The target was a bacterial DUF1330 domain-containing protein: MSAYAVALIRETRFDPEIKQYLEGIDATLAPFSGKYLVHGGPYVPLEGAWAGDMVVIEFPSMEHAQGWYDSAAYKAIRPFRTRNTEGDVLLVQGVPEGHKGADILG

The starting design was an 84-residue minibinder: GEVELSEEERKEKREEYILRYQRRRLGEGKLELYVEDDLYAVVHRSERGERRAYMRVVPDLPNSLWISPVEKPKGVKLKKVKKR

Co-folded model of the target and the binder:
Amino acid sequence: MSAYAVALIRETRFDPEIKQYLEGIDATLAPFSGKYLVHGGPYVPLEGAWAGDMVVIEFPSMEHAQGWYDSAAYKAIRPFRTRNTEGDVLLVQGVPEGHKGADILG
Amino acid sequence: GEVELSEEERKEKREEYILRYQRRRLGEGKLELYVEDDLYAVVHRSERGERRAYMRVVPDLPNSLWISPVEKPKGVKLKKVKKR
């Protein structure tokens, strides 16, 4: 069951380190089968004041997502992002096939 | 090794970068840029309508820009940057 790494970036310092991060990240994702679904737009704002950048990366499981985030390869490049952004990054468990909206009710 | 840029050349590069950044975020459409001091507004018009993005943009030399989204500024008139 898929899991996702989600970044909600509020502010960015566009420094050369961001380029280094972006050039290096694919190699860190490949061993964990990470796949970009969303990377910085385009956005169609509908409600509220969304003004940041969003990244969504899909993994085959939470174990793959966690393994990626904790990997030596990702740890090596993570500071290029964290030094130059303000935002939130989280891992989130996807829902099973056939999930319905009312299922959250319990 | 880089040739030093004039303040006007730096301003032009910032403007180009801001427009490229907002085009990526907002998609295809016509962009207009407005500025007053460090406050920038990009107006994007497309088939889906008009959208506005307001941001404070501060150079962090030698090669960086902080872009911080902000709410629409009150009491400040931003001037349109003429396209070339």

The site had two parts. Binder strand 4 paired with the target's strand at E11 to F14, and binder residues Y17, Y21 and I67 gathered around the ring of F14. Nearby, binder helix 1 met the target's loop residues G40, Y43, A51 and G52, along with the acidic D53. All structures and outcomes here were computed, with mutants judged by interface scores rather than by experiment.

## Mutant 1: R24K

In binder helix 1, R24 donated a hydrogen bond to the backbone of target G40. With lysine there, the design was predicted to bind worse and could not be placed reliably on the target. The shorter side chain may have reached that backbone less easily in this design.

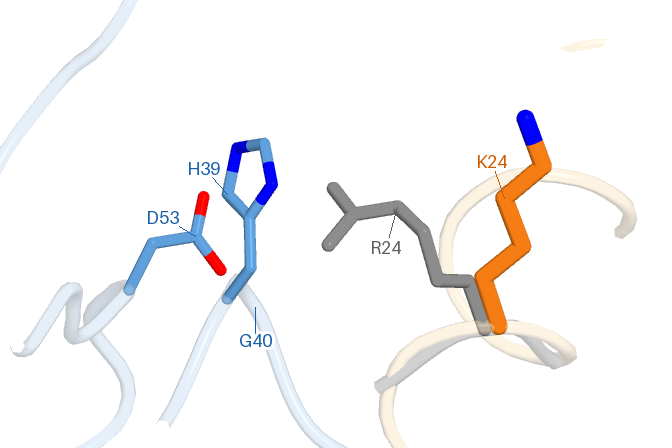
R24K near target H39, G40 and D53, with the old side chain in gray, the new one in orange and target residues in blue. Here and below, any dashes link polar atoms that lie close in one sampled model; the discussion ignores those that don't recur across predictions.

## Mutant 2: S64G and W66R

Both substitutions fell in binder strand 4, where S64 touched target R13 and hydrogen-bonded to D15, and W66 lay across target E11, T12 and R13. The pair was inferior by the score, and its binding mode was uncertain. Glycine may have loosened the strand, or arginine may have been repelled by R13.

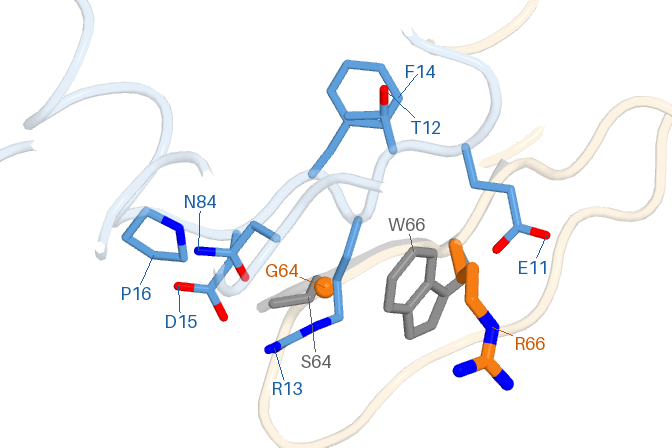
S64G and W66R beside target E11 to P16 and N84.

## Mutant 3: R51F and W66K

R51, in binder strand 3, rested against target P45, while W66 covered the target's strand. Replacing both gave a mutant predicted to bind far worse, with no dependable model of the complex. A positive charge had again replaced the broad indole ring, a plausible cost, although R51F may have contributed.

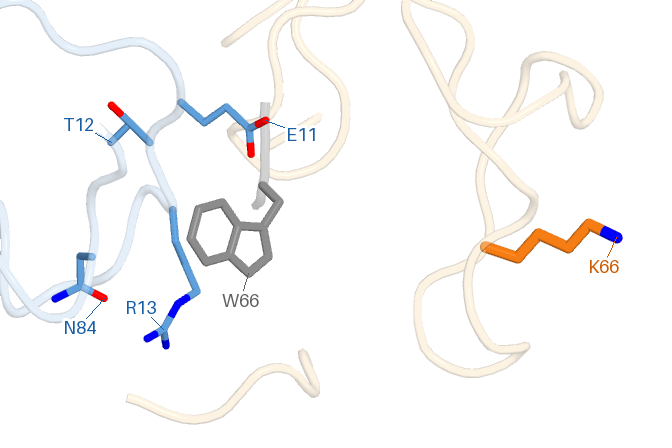
W66K, overlaid on the earlier design's pose, with target E11, T12, R13 and N84.

## Mutant 4: S64Y

This substitution changed only S64, the small binder residue beside target R13 and D15. Tyrosine was inferior by the score. No trustworthy pose emerged, but the ring may have been too bulky for the space that serine occupied.

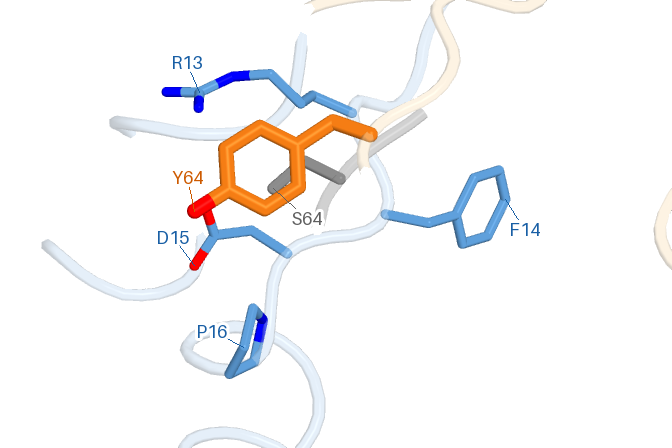
S64Y with target R13, F14, D15 and P16.

## Mutant 5: I67K

In binder strand 4, I67 made a backbone hydrogen bond with target T12 and pressed its side chain against F14. The lysine mutant was predicted to bind far worse. Its contacts could not be assigned, but a charge was probably a poor substitute for a hydrophobic group beside that ring.

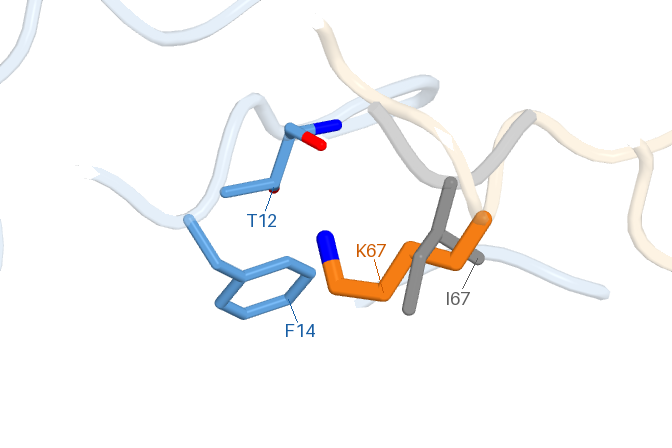
I67K, superimposed on the earlier design's pose, with target T12 and F14.

## Mutant 6: R25F

From binder helix 1, R25 lay against target Y43 and shared a backbone hydrogen bond with it. It also hydrogen-bonded to the backbones of A51 and G52 and formed a salt bridge with D53. Phenylalanine made the design inferior by the score and left its placement unsettled, presumably because a phenyl ring can supply none of arginine's polar side-chain interactions.

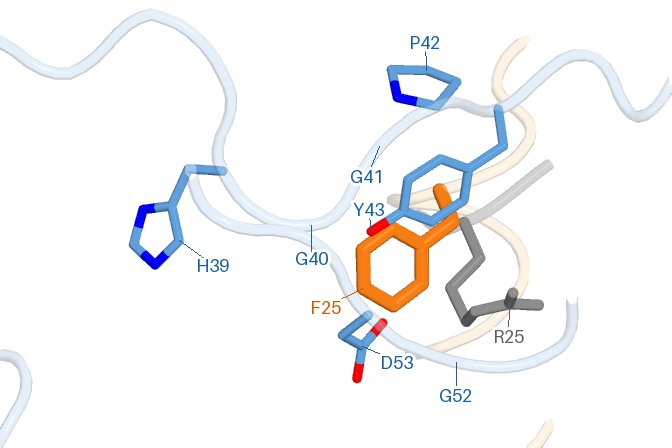
R25F, laid onto the earlier design's pose, with target H39 to Y43, G52 and D53.

## Mutant 7: L65F

L65, in binder strand 4, met target F14 through a backbone hydrogen bond. With phenylalanine, the design was predicted to bind better than the start and became the best design so far. F65 kept the bond and added side-chain packing against F14. That aromatic contact apparently outweighed two losses elsewhere: the bond from binder R24 to target G40, and the contact of binder N63 with target P16.

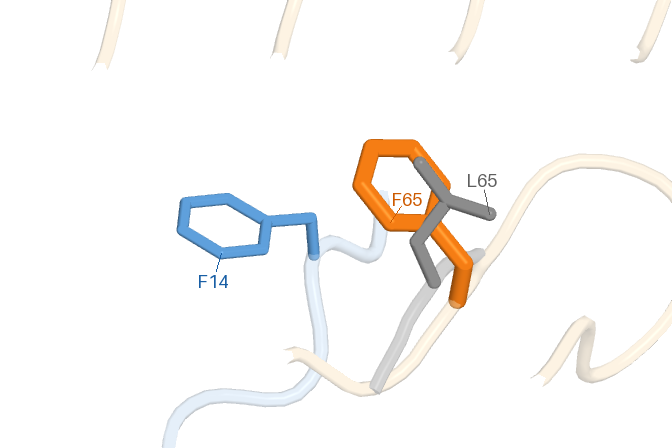
L65F beside target F14.

## Mutant 8: Y17M, R25N and I67R

In the design carrying L65F, binder Y17 and I67 both touched target F14, and R25 held the target's loops and D53. Changing all three was far inferior by the score and yielded no reliable complex. Asparagine was probably too short to replace R25, and arginine may have suited F14 poorly, but the effects could not be separated.

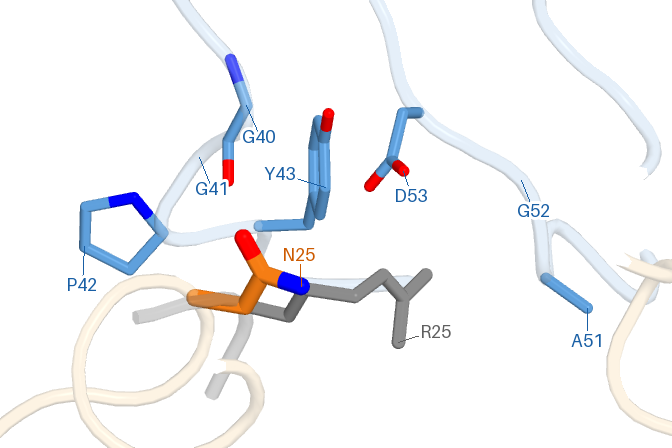
R25N, overlaid on the earlier design's pose, with target G40 to Y43 and A51 to D53.

## Mutant 9: I67L

Binder I67, still paired with target T12 and touching F14, was exchanged for its isomer. The mutant was predicted to bind better, so I67L joined L65F in the best design so far. Leucine made the same contacts, while binder R51 and D60 lost their packing against target P45 and R13, respectively. The contacts did not explain the gain, though leucine's different branching may have fitted more comfortably.

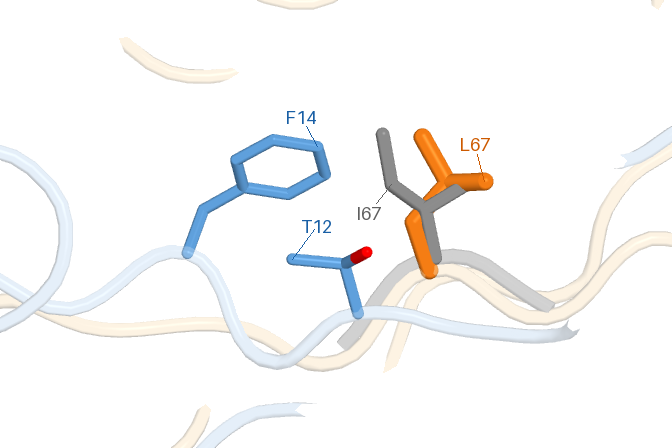
I67L with target T12 and F14.

## Mutant 10: R24N

By this point, binder R24 only grazed target H39 to P42. Asparagine left the score essentially unchanged and was not kept. N24 brushed G40 to P42, while binder R51 regained target P45 and hydrogen-bonded to the backbone of Y43. Unlike R24K, this substitution was made when the bond to G40 was already absent, which may explain why it was tolerated.

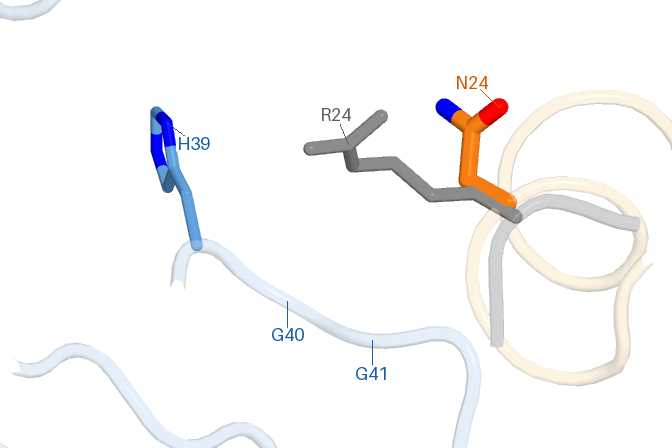
R24N near target H39, G40 and G41.

## Mutant 11: E47K, R51K and L67I

E47, in a binder loop, had no lasting target contact, R51 skimmed target P45, and L67 sat against F14. This mutant was predicted to bind worse than the best design so far. K47 found no steady partner, K51 lightly touched target Y43 to P45, and I67 retained leucine's contacts. Undoing I67L could account for the decline, though the lysines may have shared in it.

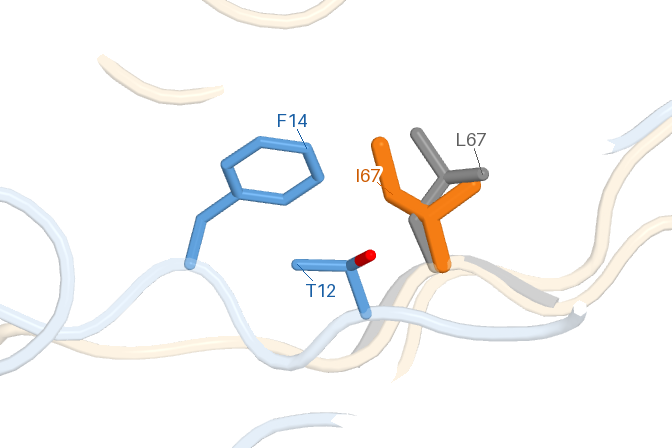
L67I with target T12 and F14.

## Mutant 12: Y17L, F65E and S68D

Binder Y17 and F65 both leaned on target F14, and S68, in strand 4, hydrogen-bonded to target E11. By the score the mutant was far inferior, and its position on the target was unresolved. Either new acid could have hurt, since E65 replaced an aromatic partner of F14 and D68 would have faced the like charge of E11.

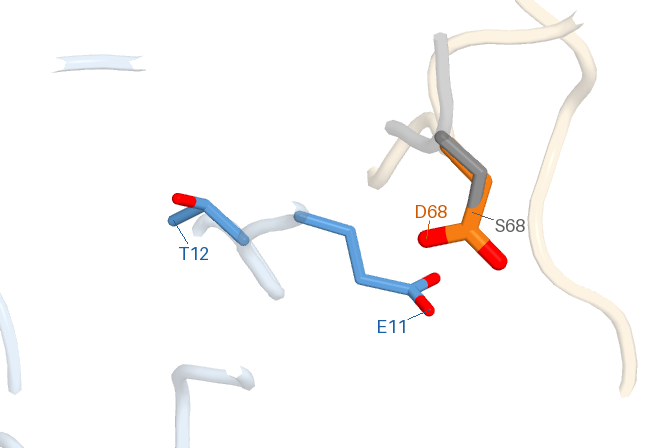
S68D, superimposed on the earlier design's pose, with target E11 and T12.

## Mutant 13: Y17I and L67Y

Binder Y17 and L67 approached target F14 from helix 1 and strand 4. Substituting both was superior by the score, giving a new best design so far with I17, F65 and Y67. Both new residues contacted F14, the backbone bond to T12 persisted, and binder R51 settled back against target P45. Moving the aromatic ring from helix to strand may have improved the fit, but neither substitution was tested alone.

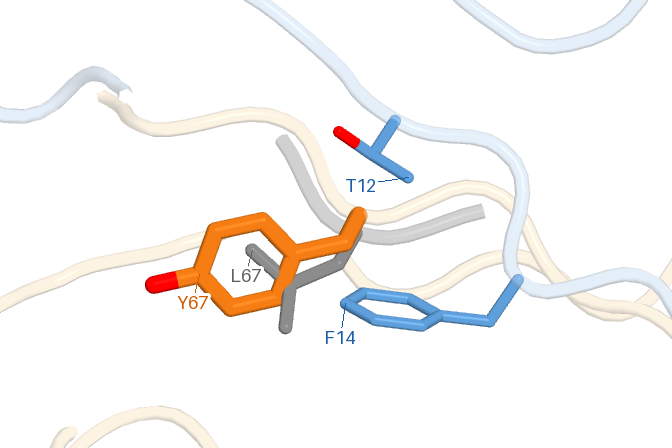
L67Y with target T12 and F14.

## Mutant 14: R25K

Binder R25 still made its hydrogen bonds and salt bridge, and now lay against target A51 as well as Y43. The lysine mutant was predicted to bind far worse. K25 kept the hydrogen bonds to Y43, A51 and G52 but lost the salt bridge to D53 and the packing against A51. Arginine's wide, flat guanidinium group probably served all these partners at once more easily than a single amine could.

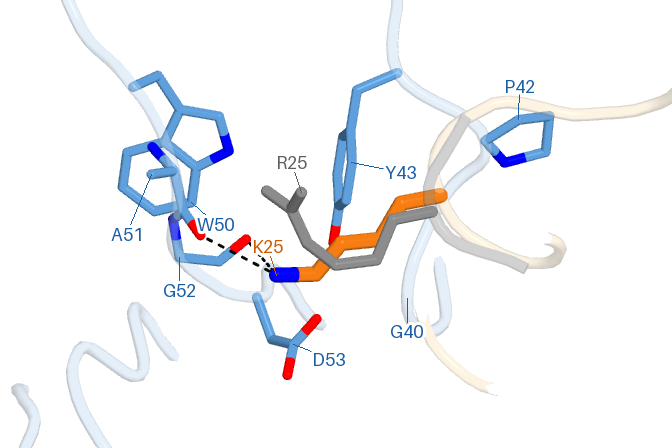
R25K among target G40, P42, Y43 and W50 to D53.

## Mutant 15: L26Y

L26, in binder helix 1, rested on target P45. Tyrosine proved inferior by the score. It touched the same proline, so the contacts offered no clear explanation.

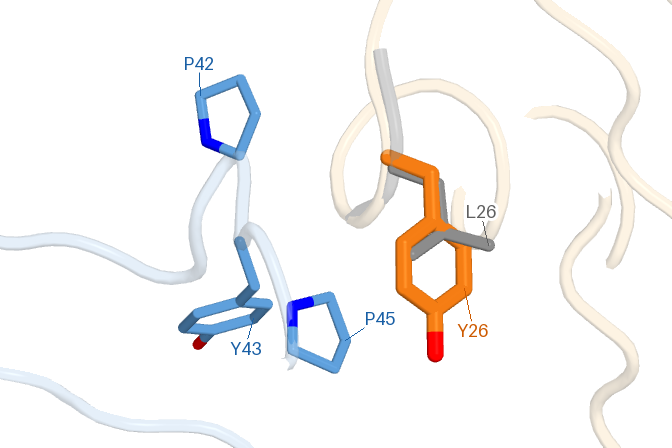
L26Y near target P42, Y43 and P45.

## Mutant 16: A53I, L61S and Y67L

In binder strand 3, A53 had no consistent target contact and L61 only brushed target R13, while Y67 in strand 4 engaged T12 and F14. The mutant was predicted to bind better, and all three substitutions entered the best design so far. Each new residue had the same contacts as its predecessor, leaving the gain unexplained. Isoleucine may have steadied the binder's strand, but no single substitution could be credited.

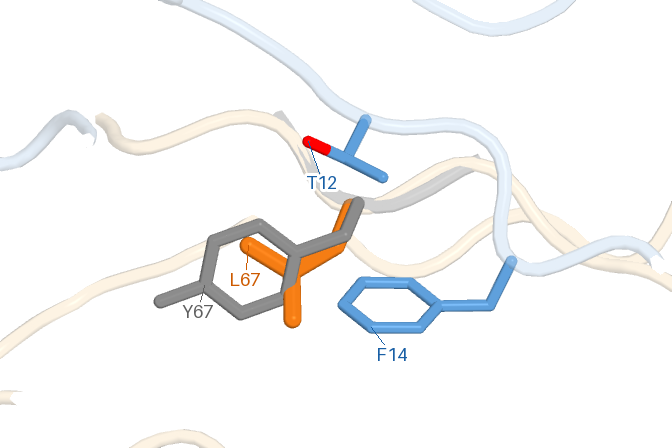
Y67L with target T12 and F14.

## Mutant 17: R48M, S61M and F65Y

Binder loop residue R48 lay against target V44, S61 grazed R13, and F65 contacted F14. Together the substitutions were inferior by the score. M48 scarcely reached V44, whereas M61 and Y65 preserved the earlier contacts. Binder S64 also let go of target R13 and hydrogen-bonded to D15 instead. The looser contact with V44 or the added hydroxyl near F14 may have been responsible.

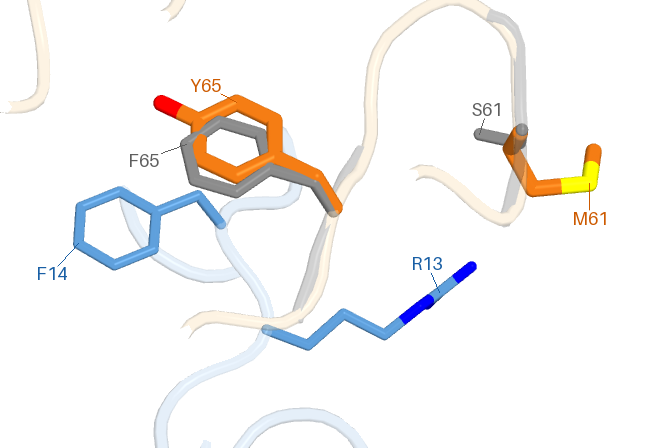
F65Y and S61M with target R13 and F14.

## Mutant 18: R25K and L67R

Binder R25 linked the target's loops with D53, and L67 engaged target T12 and F14. This mutant was predicted to bind worse than the best design so far. R67 retained leucine's contacts, though it brought a charge next to F14. K25 again lost the packing against A51 but this time kept the salt bridge. That may explain the smaller decline than in mutant 14, although the parent designs also differed.

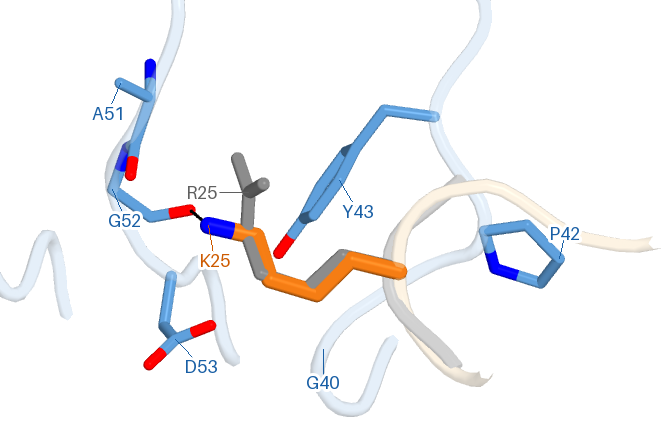
R25K with target G40, P42, Y43 and A51 to D53.

## The best design and what the target favored

Mutant 16 was the best overall and was predicted to bind far better than the start, with a confidently modelled interface. It differed from the start by Y17I, A53I, L61S, L65F and I67L.

Its sequence was: GEVELSEEERKEKREEIILRYQRRRLGEGKLELYVEDDLYAVVHRSERGERRIYMRVVPDSPNSFWLSPVEKPKGVKLKKVKKR

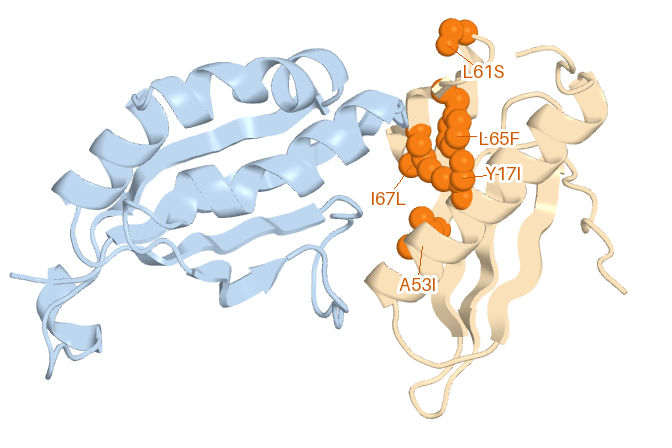
The whole final complex, with the target in pale blue, the binder in pale orange and side chains that differ from the start as orange spheres.

The predictions favored a binder strand paired with the backbone of target T12 and F14, together with a hydrophobic cluster around the F14 ring. Binder I17, Y21, F65 and L67 formed that cluster, and single substitutions supported phenylalanine at 65 and leucine over isoleucine at 67. Along the same strand, the best design kept a small polar residue at 64, tryptophan at 66 across target E11 to R13 and N84 to E86, and serine at 68 bonded to E11. At the target's loops, the predictions favored arginine at binder position 25, where even lysine fell short, while position 24 tolerated asparagine in one design.

The changes to avoid, by these predictions, were replacing R25, putting a bulky ring at binder position 64 and placing a charge beside target F14. Positive residues at binder position 66 and an acid at 68 also looked unfavorable, although they were tried only alongside other substitutions.